Q: The target is homoserine dehydrogenase from a hydrothermal vent metagenome, and the binder is a nanobody.

Target sequence: MAMVKTRFKVVVLGLGRVGSTFLLKLSQIENVGIDIVAAVEKDSTALGHSIAESSNIPVYTNPREIVKLGEAIDIIFDLTGSAETRKLLRADLARAGNQHTVLVTEVMAHFIWNLMDEVGGLPDFHHDTGY

Starting nanobody: QVQLVESGGGLVQAGGSLRLSCAASGRTSSIIIMAWFRQAPGKEREFVAAVAGFNFTDYADSVKGRFTISRDNAKNTVFLQMNSLKPEDTAVYYCAAGTVLGGIDDSDDYAYWGQGTQVTVSS

Predicted complex (target, then binder):
């Protein structure tokens, strides 16, 4: 059996309504070793910025700064809605020779979001409703 | 799909304390924020306090320094410690839960609500 990765180091780009909700959902997953190592939000007054800081998550204002964290990052969730930002990050990762870090688009983040909602709490609710 | 049950309300003299509890059950994994709102007779429902998964808390100005919101380790039960109570705090207190982060003090952004618990502060 291949060795199972026990912890994933992730970054959340964009802390608007979607990104902040996603960050909070990730923080609730106790069984899947997830470390949110950074977040990115341009607006230092945004609610998502305050929420990330309350959990000691470093918040950067320029998304390109996270490339400097290198291959310590496993996954970047891009919830900025900016194709330009995504293109620039892909280019920066390539220039840095980073073959490890995966940049995940908003579609995949929403897919993962839906999976998180489907499996949590459902057994108890269905059992209780028994009908 | 989520049930919220408040407890701990009652009658207390001004200057006294009460501790409210809100237990969430059902599909609780979808909850990312929990809050307390209150409504006095003849007034609109108003925000009191909120807590979210990264130890984020927020309070209405009228209760800062007197009320403390907290939650248990499982994050399915939220408490409101109310100290230095005033007659103006008399209201029905509602627990609310949100599945998407919106305006923290906007009741329209909370998907689930409890039935409420009465708090009465006598002078």
């Amino acid at each position: 059996m291949a060795m199972v990765k026990t912890r994933f180091k992730v970054v959340v780009l964009g802390l608007g309504r979607v990104g902040s909700t996603f960050l909070l959902k990730l923080s609730q997953i106790e069984n899947v070793g997830i470390d949110i190592v950074a977040a990115v939000e341009k607006d230092s007054t945004a609610l998502g910025h305050s929420i990330a800081e309350s959990s000691n998550i470093p918040v950067y204002t320029n998304p390109r700064e996270i490339v400097k964290l290198g291959e310590a990052i496993d996954i970047i969730f891009d919830l900025t809605g900016s194709a330009e930002t995504r293109k620039l990050l892909r280019a920066d990762l390539a220039r840095a020779g980073n073959q490890h870090t995966v940049l995940v688009t908003e579609v995949m983040a929403h897919f993962i979001w839906n999976l998180m909602d489907e499996v949590g709490g459902l057994p108890d609710f269905h059992h209780d409703t028994g009908y | 799909q989520v049930q919220l049950v408040e407890s701990g309300g009652g009658l207390v003299q001004a200057g006294g304390s009460l501790r409210l509890s809100c237990a969430a059950s059902g599909r609780t994994s979808s909850i990312i924020i929990m809050a307390w709102f209150r409504q006095a007779p003849g007034k609109e429902r108003e925000f009191v306090a909120a807590v979210a998964g990264f130890n984020f808390t927020d309070y209405a100005d009228s209760v800062k320094g007197r009320f403390t919101i907290s939650r248990d380790n499982a994050k399915n039960t939220v408490f409101l410690q109310m100290n230095s109570l005033k007659p103006e705090d008399t209201a029905v207190y509602y627990c609310a839960a949100g599945t998407v982060l919106g305006g923290i003090d906007d009741s329209d952004d909370y998907a689930y609500w409890g039935q409420g618990t009465q708090v009465t502060v006598s002078s």

How does the starting design sit?

A: All structures and binding effects here are computed, not measured. Numbering runs sequentially along each chain, without an antibody scheme.

The loops rest on a largely helical surface. In CDR1, the backbones of S29 and I31 hydrogen-bond to target Q28, and I32 lies against target L24 and K25. In CDR2, A52 meets target L24, F54 meets target S27 and S55, and F56 covers target L47, I51 and S54. In CDR3, V100 touches target R17 and I104 touches target L47, while L101 contacts target L24, L47 and I51 and makes a backbone hydrogen bond to target T21. This design is the first reference.

Q: How does the I104L mutant bind compared with the reference?

A: It is predicted to bind more tightly, and becomes the reference. Both side chains rest on target L47, so leucine's different branching may simply fit that hydrophobic neighbour better. CDR2 also adjusts: F54 trades target S27 and S55 for Q28, and A52 leaves target L24.

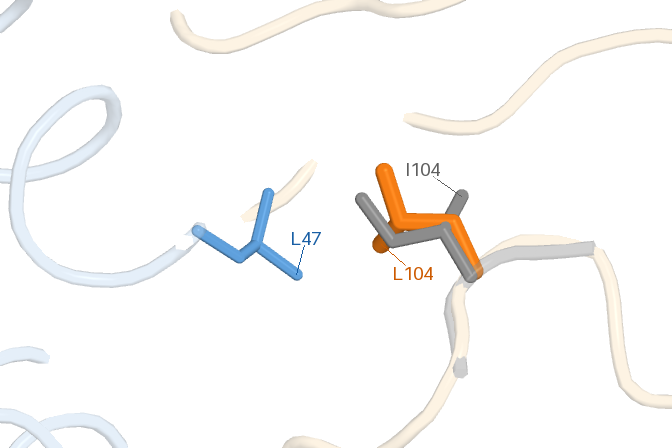
I104L beside target L47, with the old side chain gray, the new one orange and the target's residues blue. These views use one predicted model apiece and draw its polar contacts as dashes; only those that persist from model to model count as bonds in the text.

Q: What is the net effect of F56Y, G98A and L101V together?

A: A predicted gain, so all three carry forward. Y56 keeps an aromatic ring over target L47, S50, I51 and S54. The shorter V101 gives up target L24, L47 and I51, but stays against target S20 and T21 with its backbone hydrogen bond intact. Position 98 has no steady contact either way. Binder A52, N55 and framework K75 gain target I51, S54 and Q28 respectively, while F54 and V100 lose their contacts. No single substitution can take the credit.

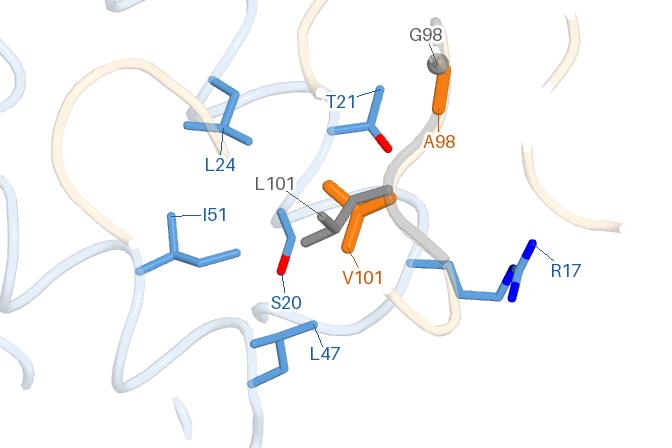
L101V and G98A, with target R17, S20, T21, L24, L47 and I51.

Q: Would you expect G53A, Y56G and V101S to help the binder engage?

A: No, they are predicted to hinder it badly, and no reliable pose emerges. In the reference, G53 grazes target L24, Y56 covers the patch around target I51, and V101 sits on target S20 and T21. Stripping away both the ring and the valine plausibly removes too much nonpolar surface.

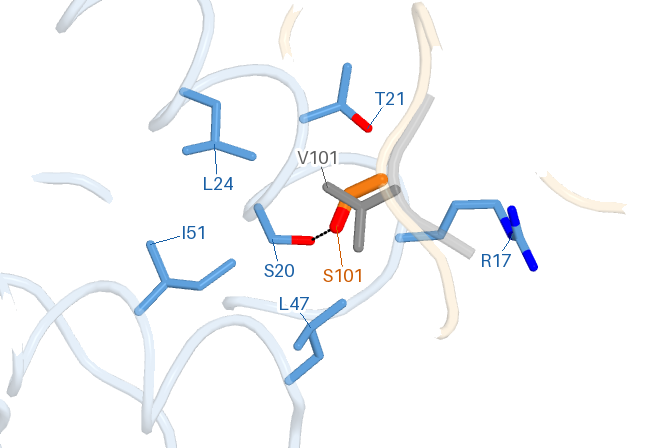
V101S, with target R17, S20, T21, L24, L47 and I51.

Q: Is I32S with T99A something I'd regret ordering?

A: Probably; predicted binding gets much worse. I32 fits against target T21, L24 and K25, which the small, polar serine only skims. Position 99 in CDR3 makes only slight contact before or after. V100 regains target R17, but I31 loses its hydrogen bond to target Q28. Lost packing at 32 is the likelier cause.

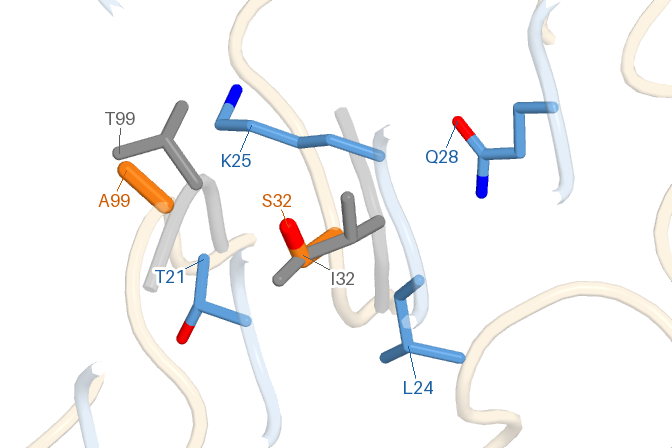
I32S and T99A, with target T21, L24, K25 and Q28.

Q: What is your verdict on S29A with I32V: a help, a hindrance, or neither?

A: A help, by prediction, and this mutant becomes the reference. V32 holds target T21, L24 and K25 with a smaller side chain. Position 29 leaves target G120 and now brushes target K25, Q28, M116 and D117. The S30 backbone gains a hydrogen bond to target K25, and V100 returns to target R17. Together, the smaller residues may let CDR1 settle more snugly.

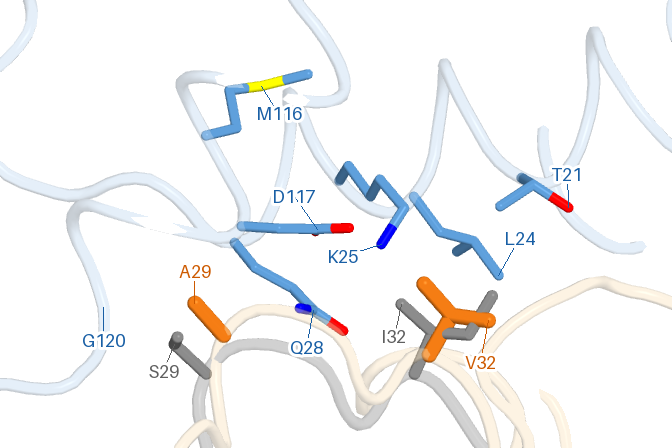
I32V and S29A, with target T21, L24, K25, Q28, M116, D117 and G120.

Q: Would the binder bind better or worse after N55S?

A: Neither; predicted binding is similar, and N55 stays. The asparagine leans on target S54, whereas the new serine hydrogen-bonds to it, including to its backbone. Such bonds may bring little when the same groups could otherwise bond to water.

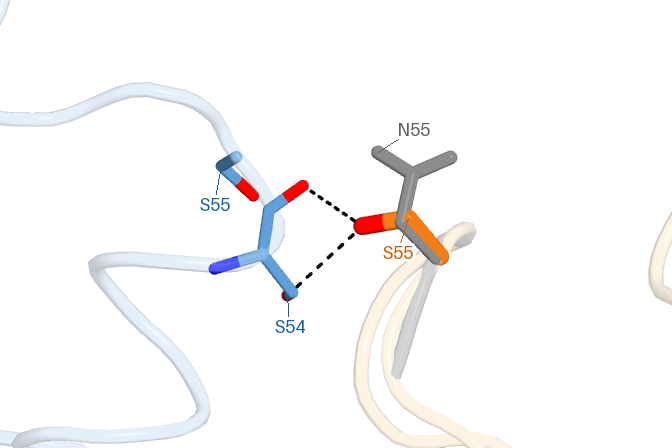
N55S, with target S54 and S55.

Q: Describe how the mutant with I31Y and F54H compares with the reference.

A: It is predicted to bind more weakly. Y31 keeps the hydrogen bond to target Q28, which needs only its backbone. F54 rests against that same glutamine in the reference, but the smaller, more polar histidine finds no lasting contact. That may explain the drop, though the tyrosine could contribute.

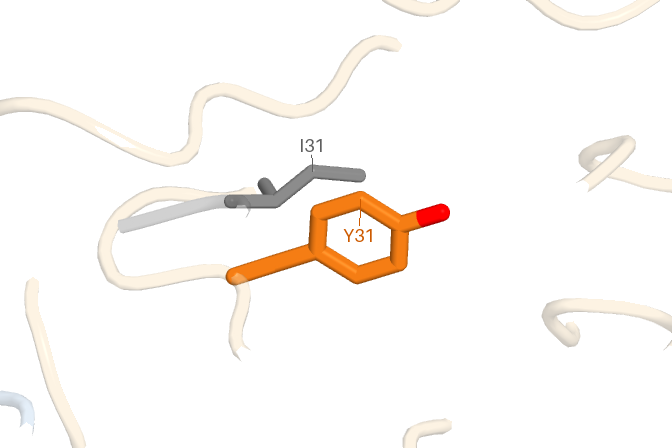
I31Y, with no target residue close enough to be drawn.

Q: What is the net effect of R27S with G53P?

A: A large predicted loss. Binder R27 in CDR1 forms a salt bridge with target E118, which serine cannot replace. Proline presses on target L24 and Q28, where glycine hardly reaches. F54 and V101 gain contacts, but A52 and N55 lose target I51 and S54. Both the missing charge and a stiffer, displaced CDR2 could matter.

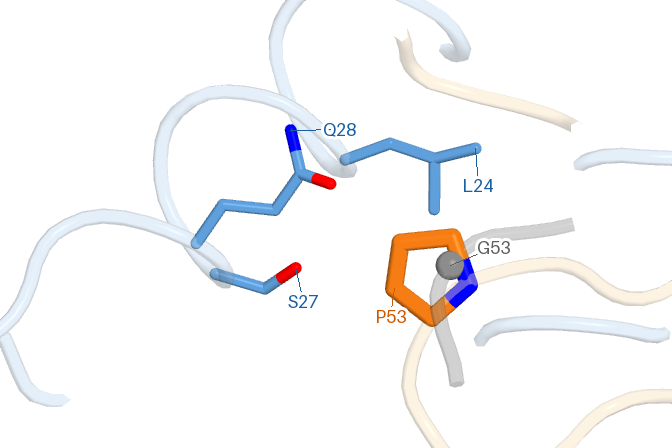
G53P, with target L24, S27 and Q28.

Q: Would you expect R27I with N55G to help?

A: No, the pair is predicted to hinder engagement. Isoleucine exchanges the salt bridge to target E118 for contact with target G121, and G55 nearly loses target S54. A29 gains a backbone hydrogen bond to target Q28, while V32 slips off target K25. Nonpolar contact seems a poor replacement for the charge pair, although the glycine may share the cost.

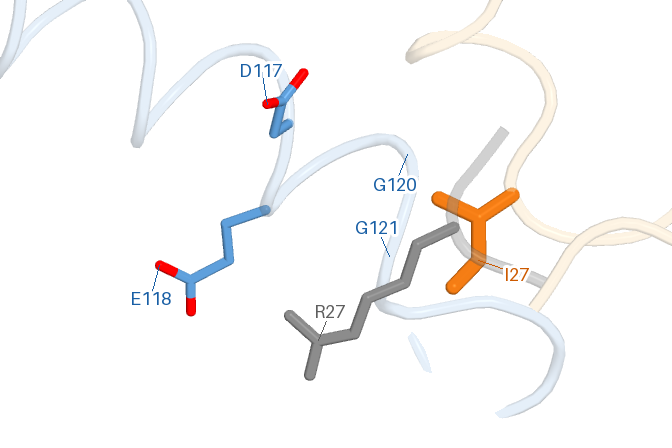
R27I, with target D117, E118, G120 and G121.

Q: Would I regret ordering R27A with G53N?

A: Probably; predicted binding falls sharply. The salt bridge to target E118 disappears. N53 hydrogen-bonds to target S27 and the backbone of target L24, but A52 and F54 shift onto that leucine, and the A52 and N55 contacts with target I51 and S54 go. As with proline, a side chain at 53 seems to pull CDR2 out of place.

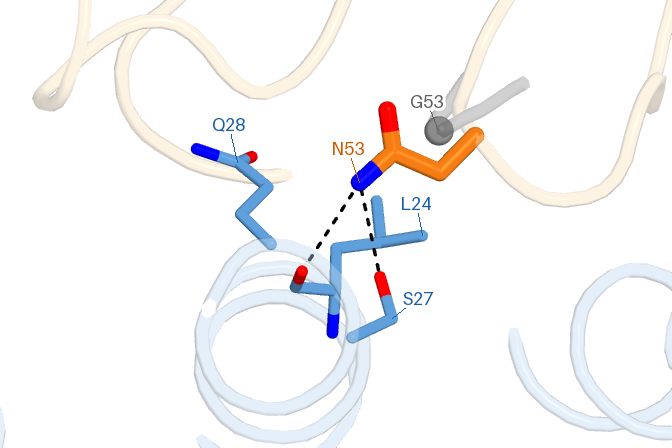
G53N, with target L24, S27 and Q28.

Q: And your verdict on R27V, I31L and Y56L?

A: A major predicted hindrance. The pose shifts, V27 loses target E118, and L31 touches target Q28 without the backbone hydrogen bond. L56 keeps target S50 and I51 but not L47 or S54, suggesting that leucine cannot span what the ring does. S30 also loses its bond to target K25, and V32 comes off target T21 and K25, so the cause is hard to locate.

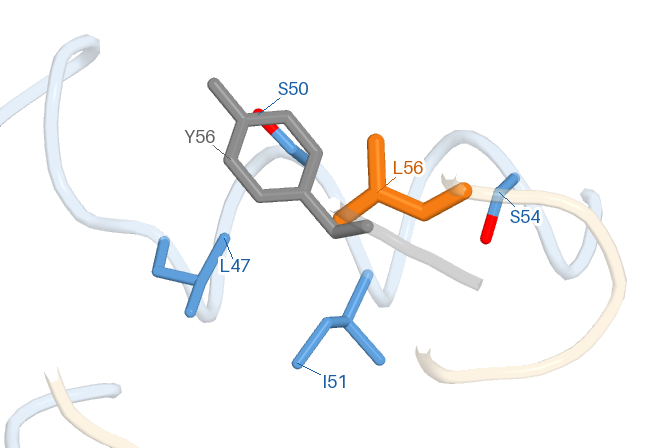
Y56L, with target L47, S50, I51 and S54.

Q: Better or worse after S30R, V32L and Y56I?

A: Much worse, in the prediction. R30 still touches target D117 but loses the backbone hydrogen bond to target K25. L32 also loses that lysine, and I56 retains only target I51 and S54. V101 gains hydrophobic contacts, while I31, A52 and N55 lose their holds. Keeping 32 and 56 hydrophobic may not suffice without the matching shapes.

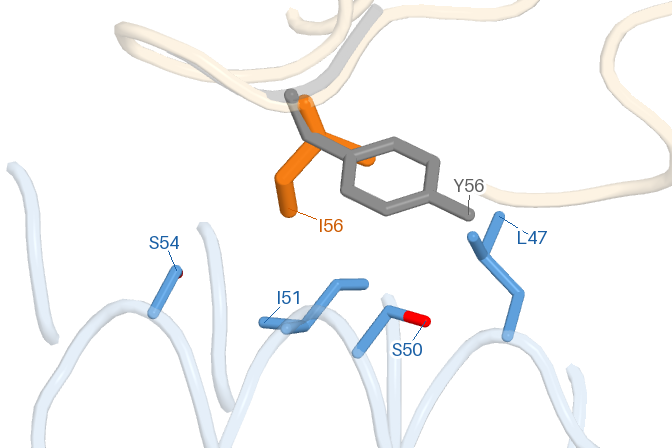
Y56I, with target L47, S50, I51 and S54 and the old binder laid onto the new pose.

Q: How does the mutant with S30R and L104R bind relative to the reference?

A: Far more weakly, as modelled. R30 again lacks the hydrogen bond to target K25 and forms no salt bridge with the adjacent target D117. R104 still touches target L47, but puts a charge beside a hydrophobic side chain that leucine probably suits better. A52 also moves from target I51 to L24.

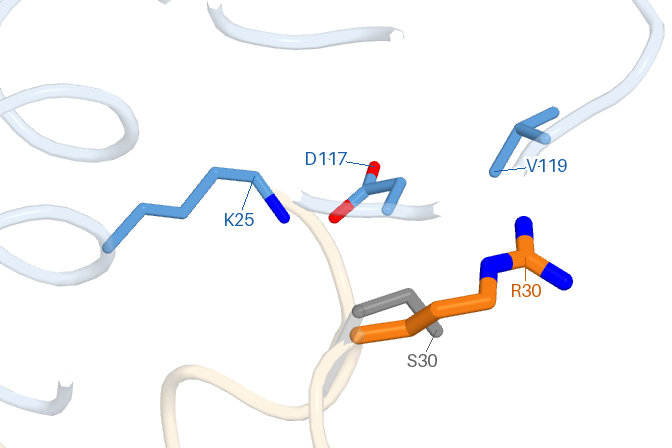
S30R, with target K25, D117 and V119.

Q: What is the net effect of V32F?

A: A large predicted loss. Phenylalanine keeps target T21, L24 and K25 and reaches target Q28 and W113 too. A29 gains a backbone hydrogen bond, but S30 loses its bond to target K25 and V100 leaves target R17. This substitution is alone, so the cost is its own: the ring probably overfills the site despite touching more of the target.

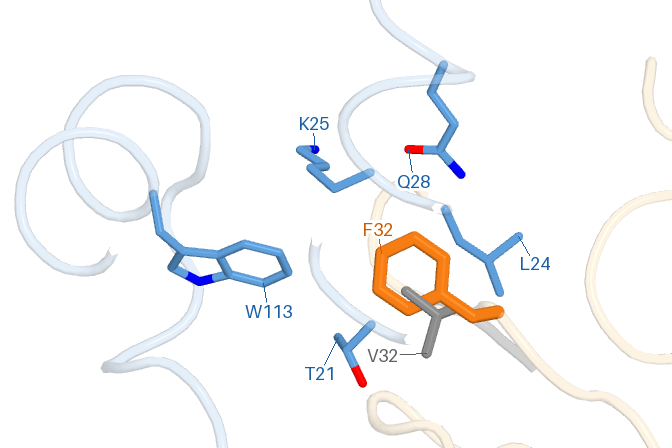
V32F, with target T21, L24, K25, Q28 and W113.

Q: Would you expect G53K, Y56D and L104K to help?

A: No, predicted engagement suffers greatly, with no trustworthy pose to inspect. The reference has G53 close to target L24 and Q28, and both Y56 and L104 on target L47. Putting charges into these largely nonpolar spots would probably cost favorable interactions with water.

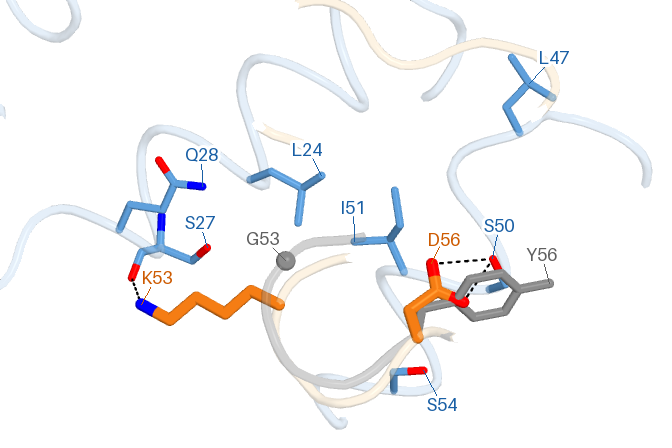
Y56D and G53K, with target L24, S27, Q28, L47, S50, I51 and S54.

Q: Is A52G with G102R an order I'd regret?

A: Probably; it is predicted to bind much worse. Removing the A52 methyl loses target I51. G102 in CDR3 only grazes target L47, whereas arginine there comes near target R17, where like charges should repel. F54 moves onto target L23, L24 and S27, N55 leaves target S54, and Y56 loses target L47 and S50.

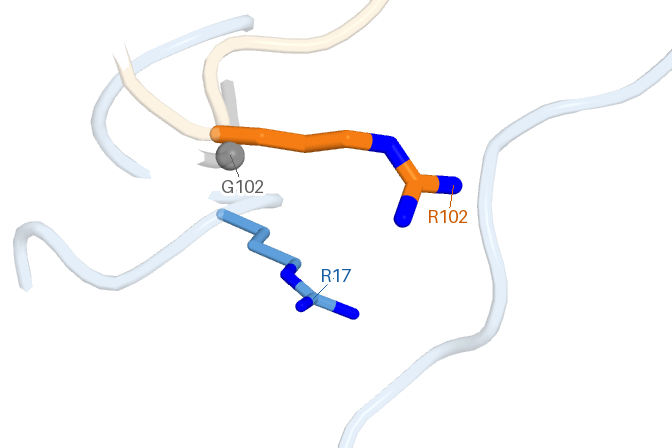
G102R, with target R17.

Q: What is the verdict on G26Q, G53L and N55Q?

A: A strong hindrance, by prediction. Position 26 in CDR1 has no lasting contact either way. L53 meets target Q28, but Q55 loses target S54, A52 swaps target I51 for L24, and V32 loses target K25. Crowding at 53 is a plausible contributor.

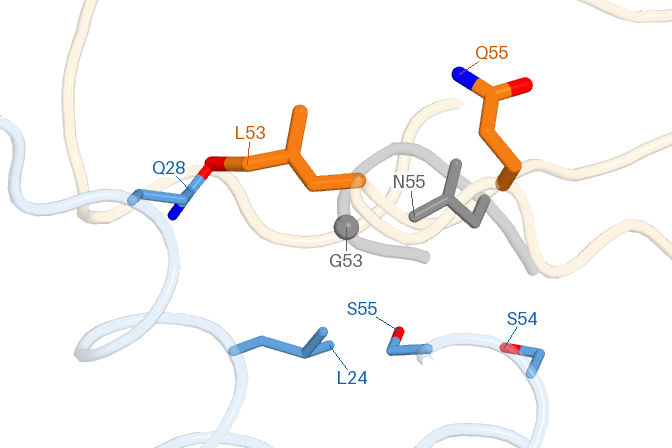
G53L and N55Q, with target L24, Q28, S54 and S55.

Q: Would binding be better or worse after N55R with Y56A?

A: Far worse, according to the prediction. R55 only brushes target S54 and N56, and A56 keeps just target I51 from the patch tyrosine covers. V101 also reaches target I51, apparently without compensating. The missing ring is the likelier cause.

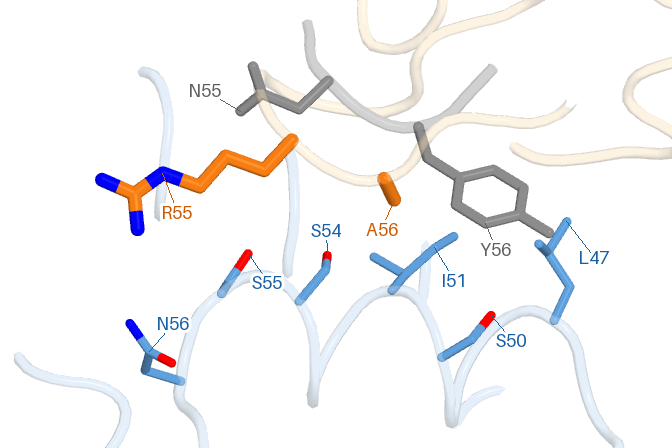
Y56A and N55R, with target L47, S50, I51, S54, S55 and N56.

Q: Which design comes out best overall?

A: The one carrying S29A, I32V, F56Y, G98A, L101V and I104L. It is predicted to bind far better than the start, with a confidently modelled interface.

Final nanobody: QVQLVESGGGLVQAGGSLRLSCAASGRTASIVIMAWFRQAPGKEREFVAAVAGFNYTDYADSVKGRFTISRDNAKNTVFLQMNSLKPEDTAVYYCAAATVVGGLDDSDDYAYWGQGTQVTVSS

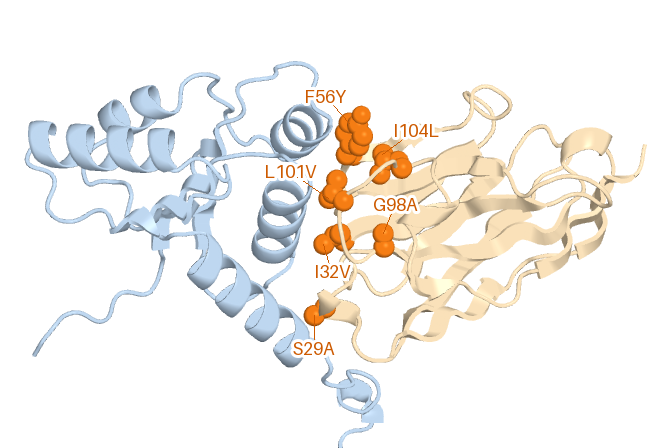
The final complex, with the target pale blue, the binder pale orange and the side chains that differ from the start as orange spheres.

Q: What does this target want from a binder?

A: In CDR1, the predictions favor a compact, beta-branched hydrophobic residue at 32 against target T21, L24 and K25. They also favor R27 paired with target E118, and a loop shape that lets the backbones of 30 and 31 bond to target K25 and Q28.

In CDR2, they favor an aromatic ring at 56 across target L47, S50, I51 and S54, with A52 on target I51 and glycine at 53. F54 joins framework K75 at target Q28, and either asparagine or serine serves at 55. In CDR3, they favor valines at 100 and 101 against target R17, S20 and T21, and leucine at 104 on target L47.

They disfavor bulk at 32, side chains at 53, losing the ring at 56 or the charge at 27, arginine at 30, and new charges beside target L47 or positive ones near target R17. Only the first of these rests on a lone substitution; the others are inferred from combinations. Extra contacts offer no predicted guarantee, especially when they displace existing ones.